The target is a receptor protein-tyrosine kinase from Rhabditida, possibly one domain of it, and the binder is a 65-residue minibinder.

Target sequence: MLDSLLDEAKFMVGLSHRNLVTLVGVVLDDVNVYMITEYMANGNLIDLLRSRGRHALDKRQLMNFAMDICDGMCYLESQKIVHRDLAARNVLLDEKLVAKVSDFGLAKKANSTSHDSASGKFPIKWTAPEALRNSQFSTKSDIWSFGILLWEIFSFGRVPYPRIVSFHFVYFWL

Starting binder sequence: MDDDEKDIAEMMAEVLSLYLRAAARHFKKSGGGNDSEDEEFEKFAESFAEEFIEQAKEFLEEEKS

The predicted pose of the binder on its target:
């Protein structure tokens, strides 16, 4: 727990983009590390999609969510950071419904030679097969997760379609 | 597939294409490879986008039934 929080703080330090949740401070006491992030008044994206649904969220708003997340992920790519856990549950919304990527506890530099041994903790449908099997996280695995995230947005938070798993096996790394 | 489902698949394709193009530019800038490796990434990106969108369209049609 403490090492995970320090790792997350490490990746958040120096990152600045309107579509990433901003670390505003760290509080240390004798045994604890507390990360202070900007306040996200509308909570996480998956809860909002499921609670408001198609009667309250039009296509323009859904596209805005998708574009906001895309912009945040493009920034992470420009910083050579692989998120590794991109999903609607890890997207937060501020008071103006601006979407921001969060939850960097699993993020790593793209050039890292070490592969995390935290296998078995990654959700099967959001994680590329090569990442699940061989811990091969890369820009491609974040692209895979982004595709599933688009599905979450435009289906109003439904569980990803089972055939997507088969699709990924067929076209994975041709 | 009705017009709403087609519009959704097109919106997904639009956003996915933007991310894929940005990723391709950053891959090349970071010294990701020679011309052959850049071509492989571009082929991956096109294939992934096409197949993902086809699967999304198929799913939307099955949800209707």
């Amino acid at each position: 727990m403490l090492d995970s929080l320090l790792d997350e703080a490490k990746f958040m330090v120096g990152l600045s983009h309107r579509n990433l949740v901003t670390l505003v401070g760290v509080v240390l006491d004798d045994v604890n590390v507390y990360m202070i992030t900007e306040y996200m008044a509308n909570g996480n994206l998956i809860d909002l999609l499921r609670s408001r649904g198609r009667h309250a969220l039009d296509k323009r708003q859904l596209m805005n969510f998708a574009m906001d997340i895309c912009d945040g992920m493009c920034y992470l790519e420009s910083q050579k950071i692989v998120h590794r856990d991109l999903a609607a549950r890890n997207v937060l919304l501020d008071e103006k419904l601006v979407a921001k990527v969060s939850d960097f506890g699993l993020a790593k530099k793209a050039n890292s030679t070490s592969h995390d041994s935290a296998s078995g903790k990654f959700p099967i449908k959001w994680t590329a097969p090569e990442a699940l099997r061989n811990s091969q996280f890369s820009t491609k695995s974040d692209i895979w997760s982004f595709g599933i995230l688009l599905w979450e947005i435009f289906s109003f938070g439904r569980v990803p379609y089972p055939r997507i798993v088969s699709f990924h096996f067929v076209y994975f790394w041709l | 597939m009705d017009d709403d489902e087609k519009d959704i698949a097109e919106m997904m394709a639009e956003v996915l294409s933007l991310y894929l193009r940005a990723a391709a530019r950053h891959f090349k800038k970071s010294g990701g490879g020679n011309d052959s490796e850049d071509e492989e990434f571009e082929k991956f990106a096109e294939s992934f986008a096409e197949e993902f969108i086809e699967q999304a369209k198929e799913f939307l049609e099955e949800e209707k039934s």

Nothing here was measured in a binding experiment: every structure, contact and effect described below is the output of a structure prediction model.

## F48M/A56G

This variant makes two swaps in the binder's helix 2, F48M and A56G, and together they are predicted to weaken binding. In the parent, F48 lies against the target's I143 and W144, while A56 has no lasting contact. With both swaps in place the model finds no placement it trusts, so no new contacts can be read. Methionine is apolar but has no aromatic ring, which may be the loss that matters. A56G could also contribute, and the pair doesn't separate them. The parent stays.

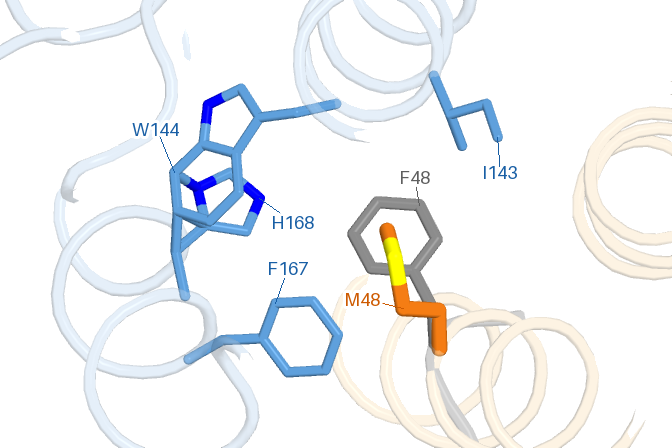
F48M, with the old side chain in gray, the new one in orange and the target's I143, W144, F167 and H168 in blue; the variant is laid onto the earlier design's pose. Each close-up shows one of several predicted models, with close polar atoms joined by dashes; the discussion ignores those that don't recur across predictions.

## F44L

F44L, a single swap in helix 2, is computed to be unfavorable. The parent's F44 rests on the target's K140 and W173. L44 has no reliable modelled position, so its contacts are unknown. Leucine keeps the apolar character but is smaller and not aromatic, so the likely cost is the ring surface offered to W173 and the lysine. The parent is unchanged.

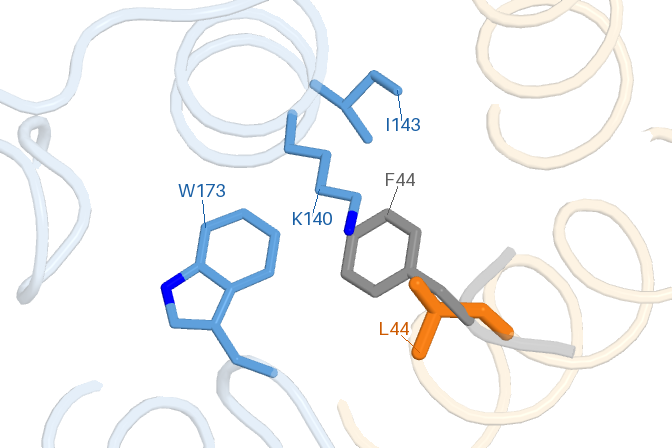
F44L beside the target's K140, I143 and W173, with the variant laid onto the earlier design's pose.

## F48N/E63D

Here F48N is joined by E63D, further along helix 2, and the variant is less likely to bind, by the model. In the parent, F48 again covers the target's I143 and W144, and E63 forms a salt bridge with R158 in a target loop. Neither new side chain is placed with confidence. Asparagine is polar and has no ring, a poor match for an apolar contact, and this probably hurts. E63D keeps the negative charge on a shorter side chain, and its share of the effect is unknown. The parent stays.

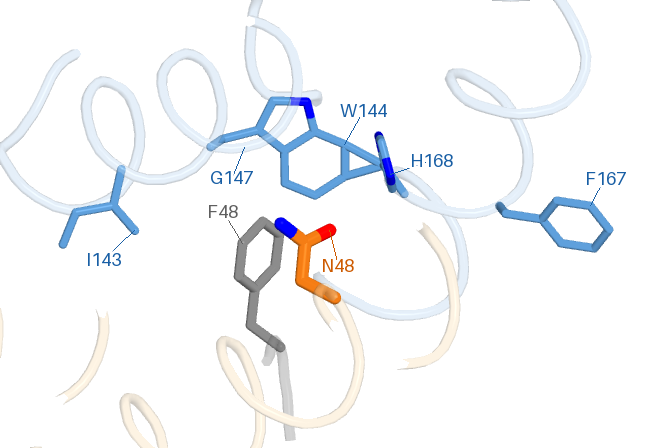
F48N near the target's I143, W144, G147, F167 and H168.

## D7E/E62D

D7E in helix 1 and E62D in helix 2 are tried together, and predicted affinity decreases. The parent's D7 pairs with the target's K59 in a salt bridge, and E62 both hydrogen-bonds to Y161 and lies against it. The model gives the variant no dependable pose. Both swaps keep the negative charge and change only the side chain's length, so altered reach at one or both positions is a possible cause. The test can't say which. The parent is kept.

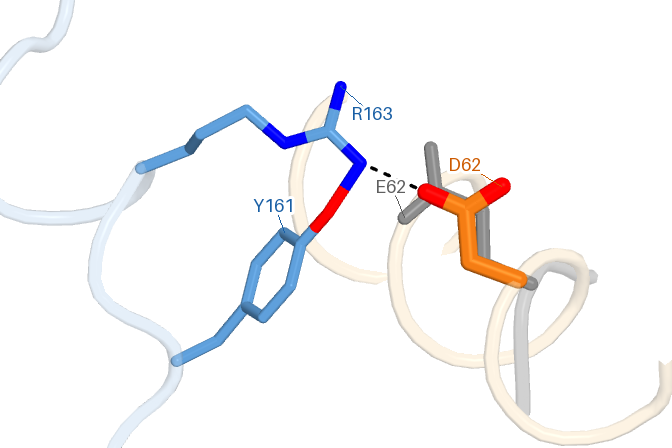
E62D near the target's Y161 and R163.

## L18R/A23V

L18R and A23V, both in helix 1, are together predicted to strengthen binding. L18 touches only the target's M67. R18 keeps that contact, adds C70 and forms a salt bridge with D71. A23 makes only slight contact with E77, T139 and I143, whereas V23 sits firmly against E77 and T139. In helix 2, F52 also gains contact with L150. Opposite charges at R18 and D71 offer a plausible reason, with the larger V23 perhaps helping, but the two swaps aren't separated. Both carry forward into a new parent.

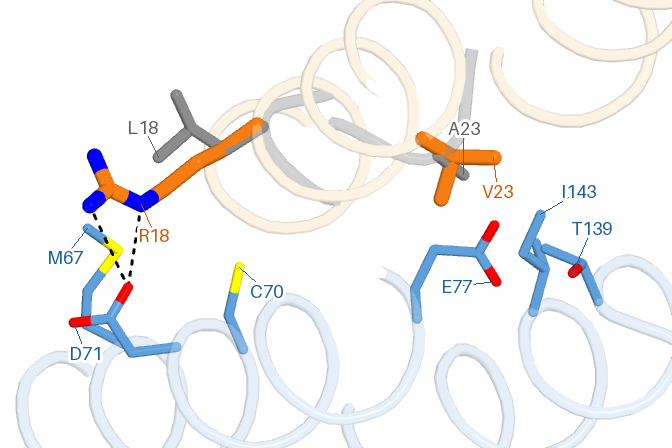
L18R and A23V with the target's M67, C70, D71, E77, T139 and I143.

## F52Y/Q55N

With F52Y and Q55N, both in helix 2, predicted affinity is essentially unchanged. The parent's F52 packs against the target's G147 and L150. Y52 stays on G147 and adds a hydrogen bond to that residue's backbone, but leaves L150. Q55 has only faint contact with W151, R163 and I164, and N55 has none that lasts. Tyrosine keeps the aromatic ring and adds a polar group, so the gain and the losses may roughly cancel. The parent is retained.

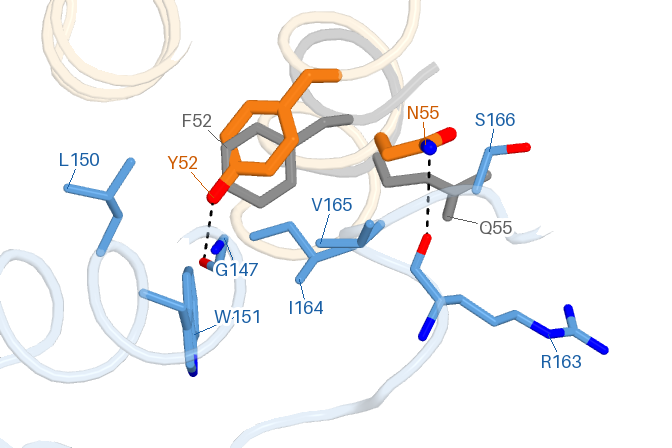
F52Y and Q55N with nearby target residues, including G147, L150, W151 and R163.

## F44E

F44E is predicted to impair binding. In the parent, F44 lies over the target's K140 and W173. E44 has no pose the model stands behind. Glutamate's negative charge might seem suited to a lysine, but it gives up the aromatic surface, and that is probably the greater loss. The parent stays as it was.

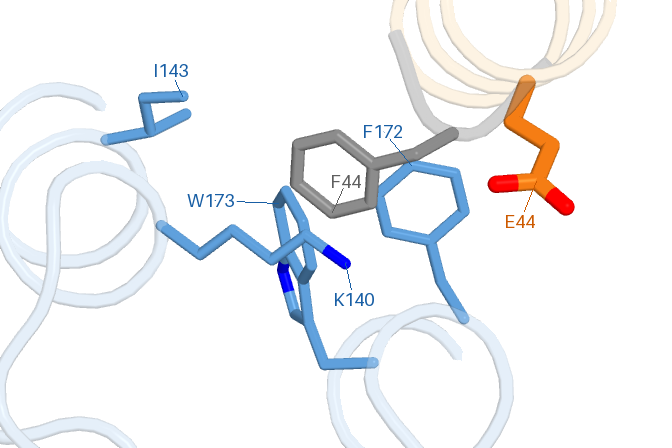
F44E near the target's K140, I143, F172 and W173.

## D38I

D38I, near the start of helix 2, is computed to be favorable. Neither D38 nor I38 has a steady contact with the target, and the only listed change is that F48 loses its contact with the target's F169. The contacts therefore don't explain the gain. As the only swap made, D38I carries forward into the parent.

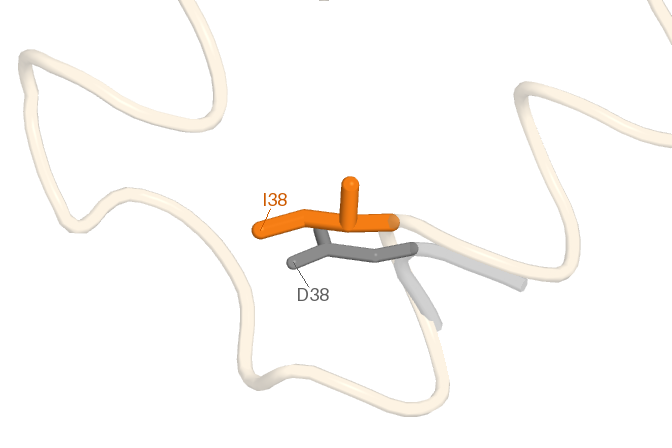
D38I, where no target residue is close enough to be drawn.

## F52E/E63Q

This variant combines F52E and E63Q in helix 2, and it is predicted to weaken binding severely. The parent's F52 sits against the target's G147 and L150, while E63 forms salt bridges with R54 and R158 and also packs against R158. None of this can be traced in the variant, which lacks a confident placement. One swap puts a charge where an apolar ring was, and the other removes the charge facing two arginines. Either could plausibly do harm, and their shares are unknown. The parent remains.

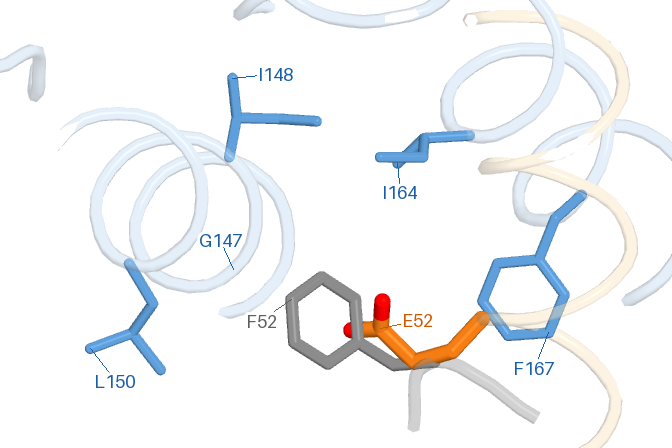
F52E near the target's G147, I148, L150, I164 and F167, with the variant laid onto the earlier design's pose.

## E14R/L20F

E14R and L20F, both in helix 1, make a variant that is less likely to bind, by the model. Locally little changes: residue 14 grazes the target's M63 before and after, and residue 20 stays against I143. Elsewhere, L16 gains L150 and F48 gains F169, while M12 loses W151. These mixed shifts don't account for the result, nor do they show which swap is responsible. The parent is kept.

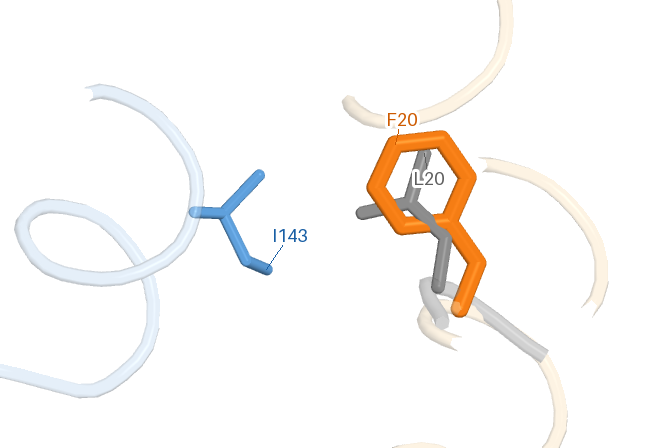
L20F beside the target's I143.

## F48L

F48L, tested alone, is computed to be unfavorable. The parent's F48 packs against the target's I143, W144 and F167, but L48 makes only weak contact with I143 and H168. Other binder residues shift too: M12 loses W151, F44 loses K140 and F52 loses L150, while F59 gains R158. Leucine is apolar but smaller than phenylalanine and has no ring, so it probably fills this site poorly. The parent stays.

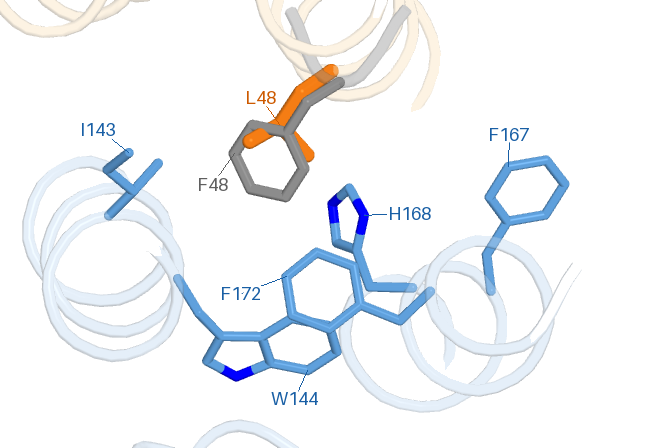
F48L with the target's I143, W144, F167, H168 and F172.

## E62A

E62A, near the end of helix 2, leaves predicted affinity about where it was. The parent's E62 hydrogen-bonds to the target's Y161 and packs against it, and A62 has no steady contact at all. Alanine can't replace the polar interaction, so that contact apparently adds little to the prediction. The parent keeps its glutamate.

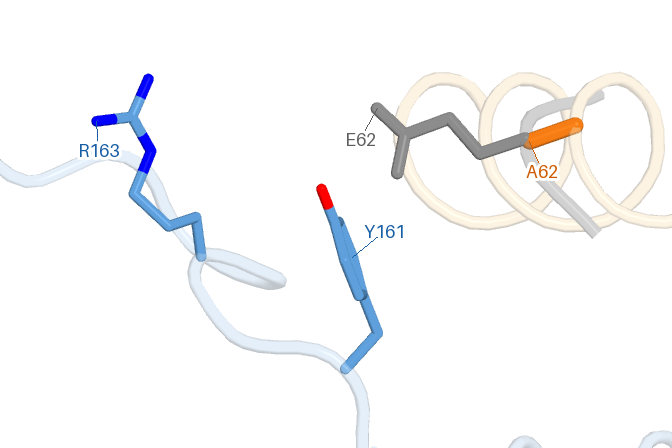
E62A near the target's Y161 and R163.

## F44W/E51G

F44W and E51G are both in helix 2, and the pair is predicted to improve binding. F44 in this parent touches only the target's K140, while W44 touches K140, I143 and W173. E51 loses its contact with F167 on becoming glycine. Tryptophan's larger aromatic surface is a reasonable explanation for the gain, but E51G wasn't tested separately. Both swaps join the parent.

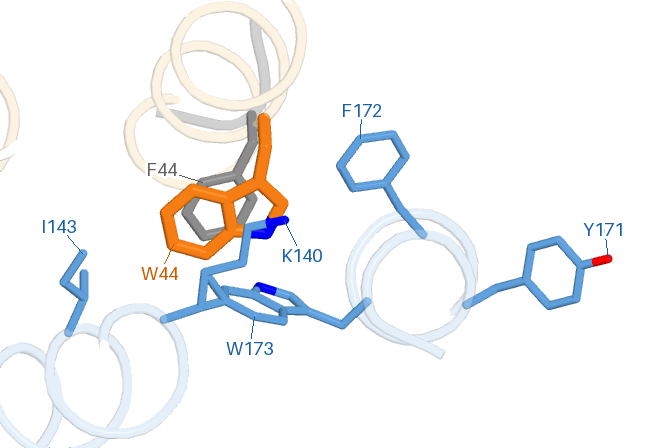
F44W with the target's K140, I143, Y171, F172 and W173.

## Y19I/E62I

Y19I in helix 1 and E62I in helix 2 are combined here, and predicted affinity decreases sharply. The parent's Y19 is surrounded by the target's C70, M73, C74, I143 and F146, while E62 only brushes Y161. The model can't place the variant reliably. Isoleucine at 19 loses both the ring and the hydroxyl of a well-buried tyrosine, which may explain much of the drop, though E62I could add to it. The parent is unchanged.

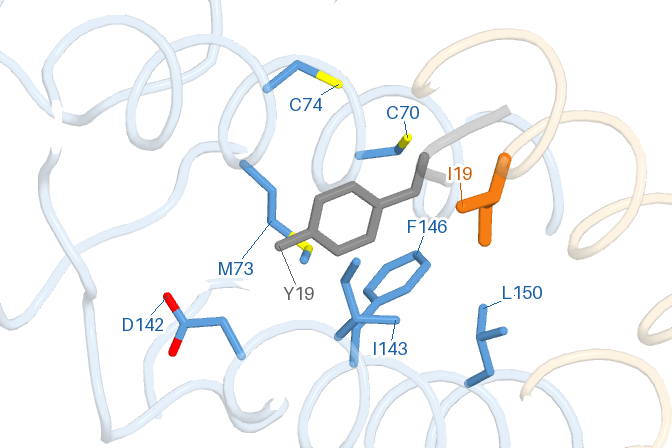
Y19I among target residues including C70, M73, C74, I143 and F146.

## A56S

A56S, a small swap in helix 2, is predicted to strengthen binding. A56 has no steady contact, but S56 hydrogen-bonds to the target's W151. Its neighbor Q55 now packs against W151 and H168 and hydrogen-bonds to H168, while F59 loses Y161. Serine is nearly as small as alanine but has a polar hydroxyl, which probably accounts for the new bond. A56S becomes part of the parent.

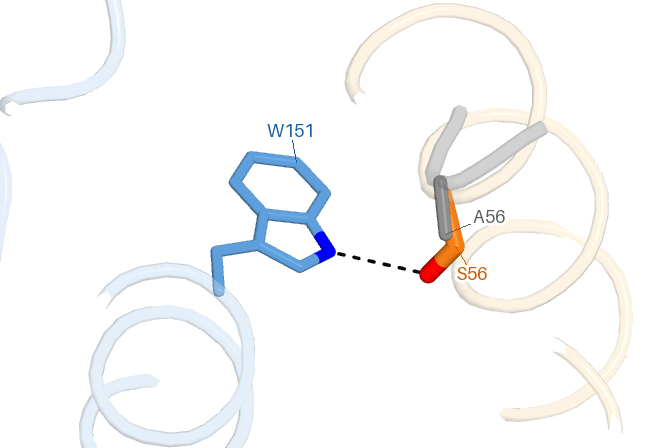
A56S beside the target's W151.

## F59I

F59I, in helix 2, is predicted to impair binding. The parent's F59 packs against the target's W151, S155, R158 and P160, and its backbone hydrogen-bonds to R158. I59 keeps W151 and picks up Y161, R163 and I164, but loses the rest, including the backbone bond. Q55 also loses W151 and its hydrogen bond to H168, and F48 loses W173. Isoleucine has no aromatic ring, and the new contacts apparently don't make up for that. The parent stays.

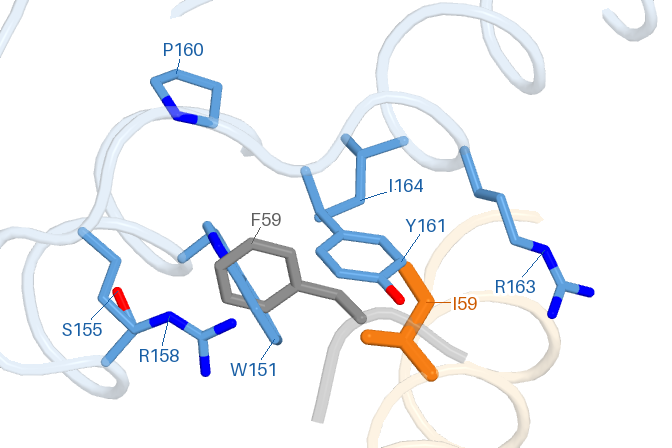
F59I with target residues including W151, S155, R158, P160 and Y161.

## Q55R

With Q55R, in helix 2, the model sees no real change in affinity. The parent's Q55 packs against the target's W151 and H168 and hydrogen-bonds to H168. R55 keeps W151 and reaches F169, but loses H168, as does the neighboring E58. The exchange of contacts looks roughly even. The parent keeps its glutamine.

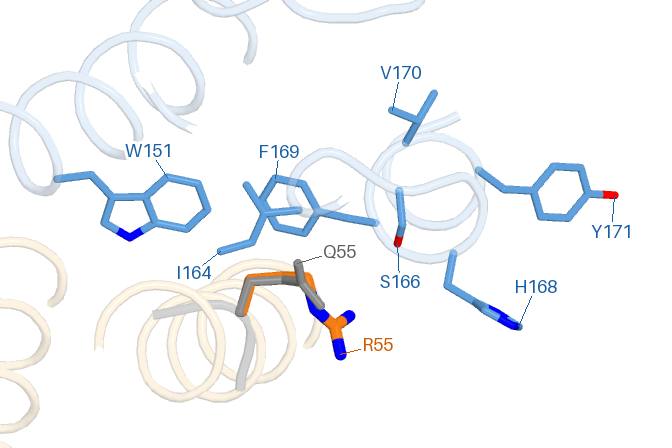
Q55R with target residues including W151, H168 and F169.

## The design that stands

The best design overall is the parent after A56S. It carries L18R, A23V, D38I, F44W, E51G and A56S, its modelled interface is confident, and it is predicted to bind far better than the starting design.

Final binder sequence: MDDDEKDIAEMMAEVLSRYLRAVARHFKKSGGGNDSEIEEFEKWAESFAEGFIEQSKEFLEEEKS

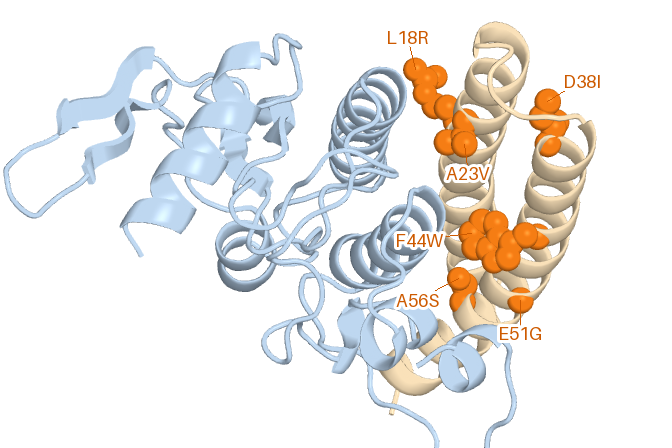
The whole final complex, with the target in pale blue, the binder in pale orange and the side chains that differ from the start as orange spheres.

## What this target asks of a binder

The predictions favor two helices with different duties. On helix 1, M11, M12 and V15 supply apolar contact to a target surface that includes M63, M67, L150 and F154. Y19 fills a pocket lined by C70, M73, C74, I143 and F146. Its replacement by isoleucine came with a sharp predicted loss, but only alongside E62I, so keeping the tyrosine is the cautious choice. Charge belongs at the edges: D4 and D7 face the target's K59, and R18 faces D71. The arginine arrived together with V23, so the credit is shared.

On helix 2, the predictions favor aromatic side chains at 44, 48 and 59. At 48, leucine alone is unfavorable, and methionine and asparagine do no better in pairs. At 44, leucine and glutamate each fail alone, while tryptophan does well beside E51G. At 59, isoleucine is a poor substitute for phenylalanine. Position 52 seems to accept tyrosine as well as phenylalanine, and glutamate there, tested with E63Q, goes with a large predicted loss.

Position 56 favors a small polar serine, within reach of the target's W151. Position 55 is tolerant, and E62 can become alanine at no predicted cost. An acid at 63 suits the target's R54 and R158, but it was changed only alongside an aromatic position, so its own weight remains open. D38I helps without touching the target, a reminder that contacts don't explain everything.

Above all, the predictions advise against trading helix 2's aromatic residues for aliphatic, polar or charged ones, even where a nearby lysine seems to invite a negative charge.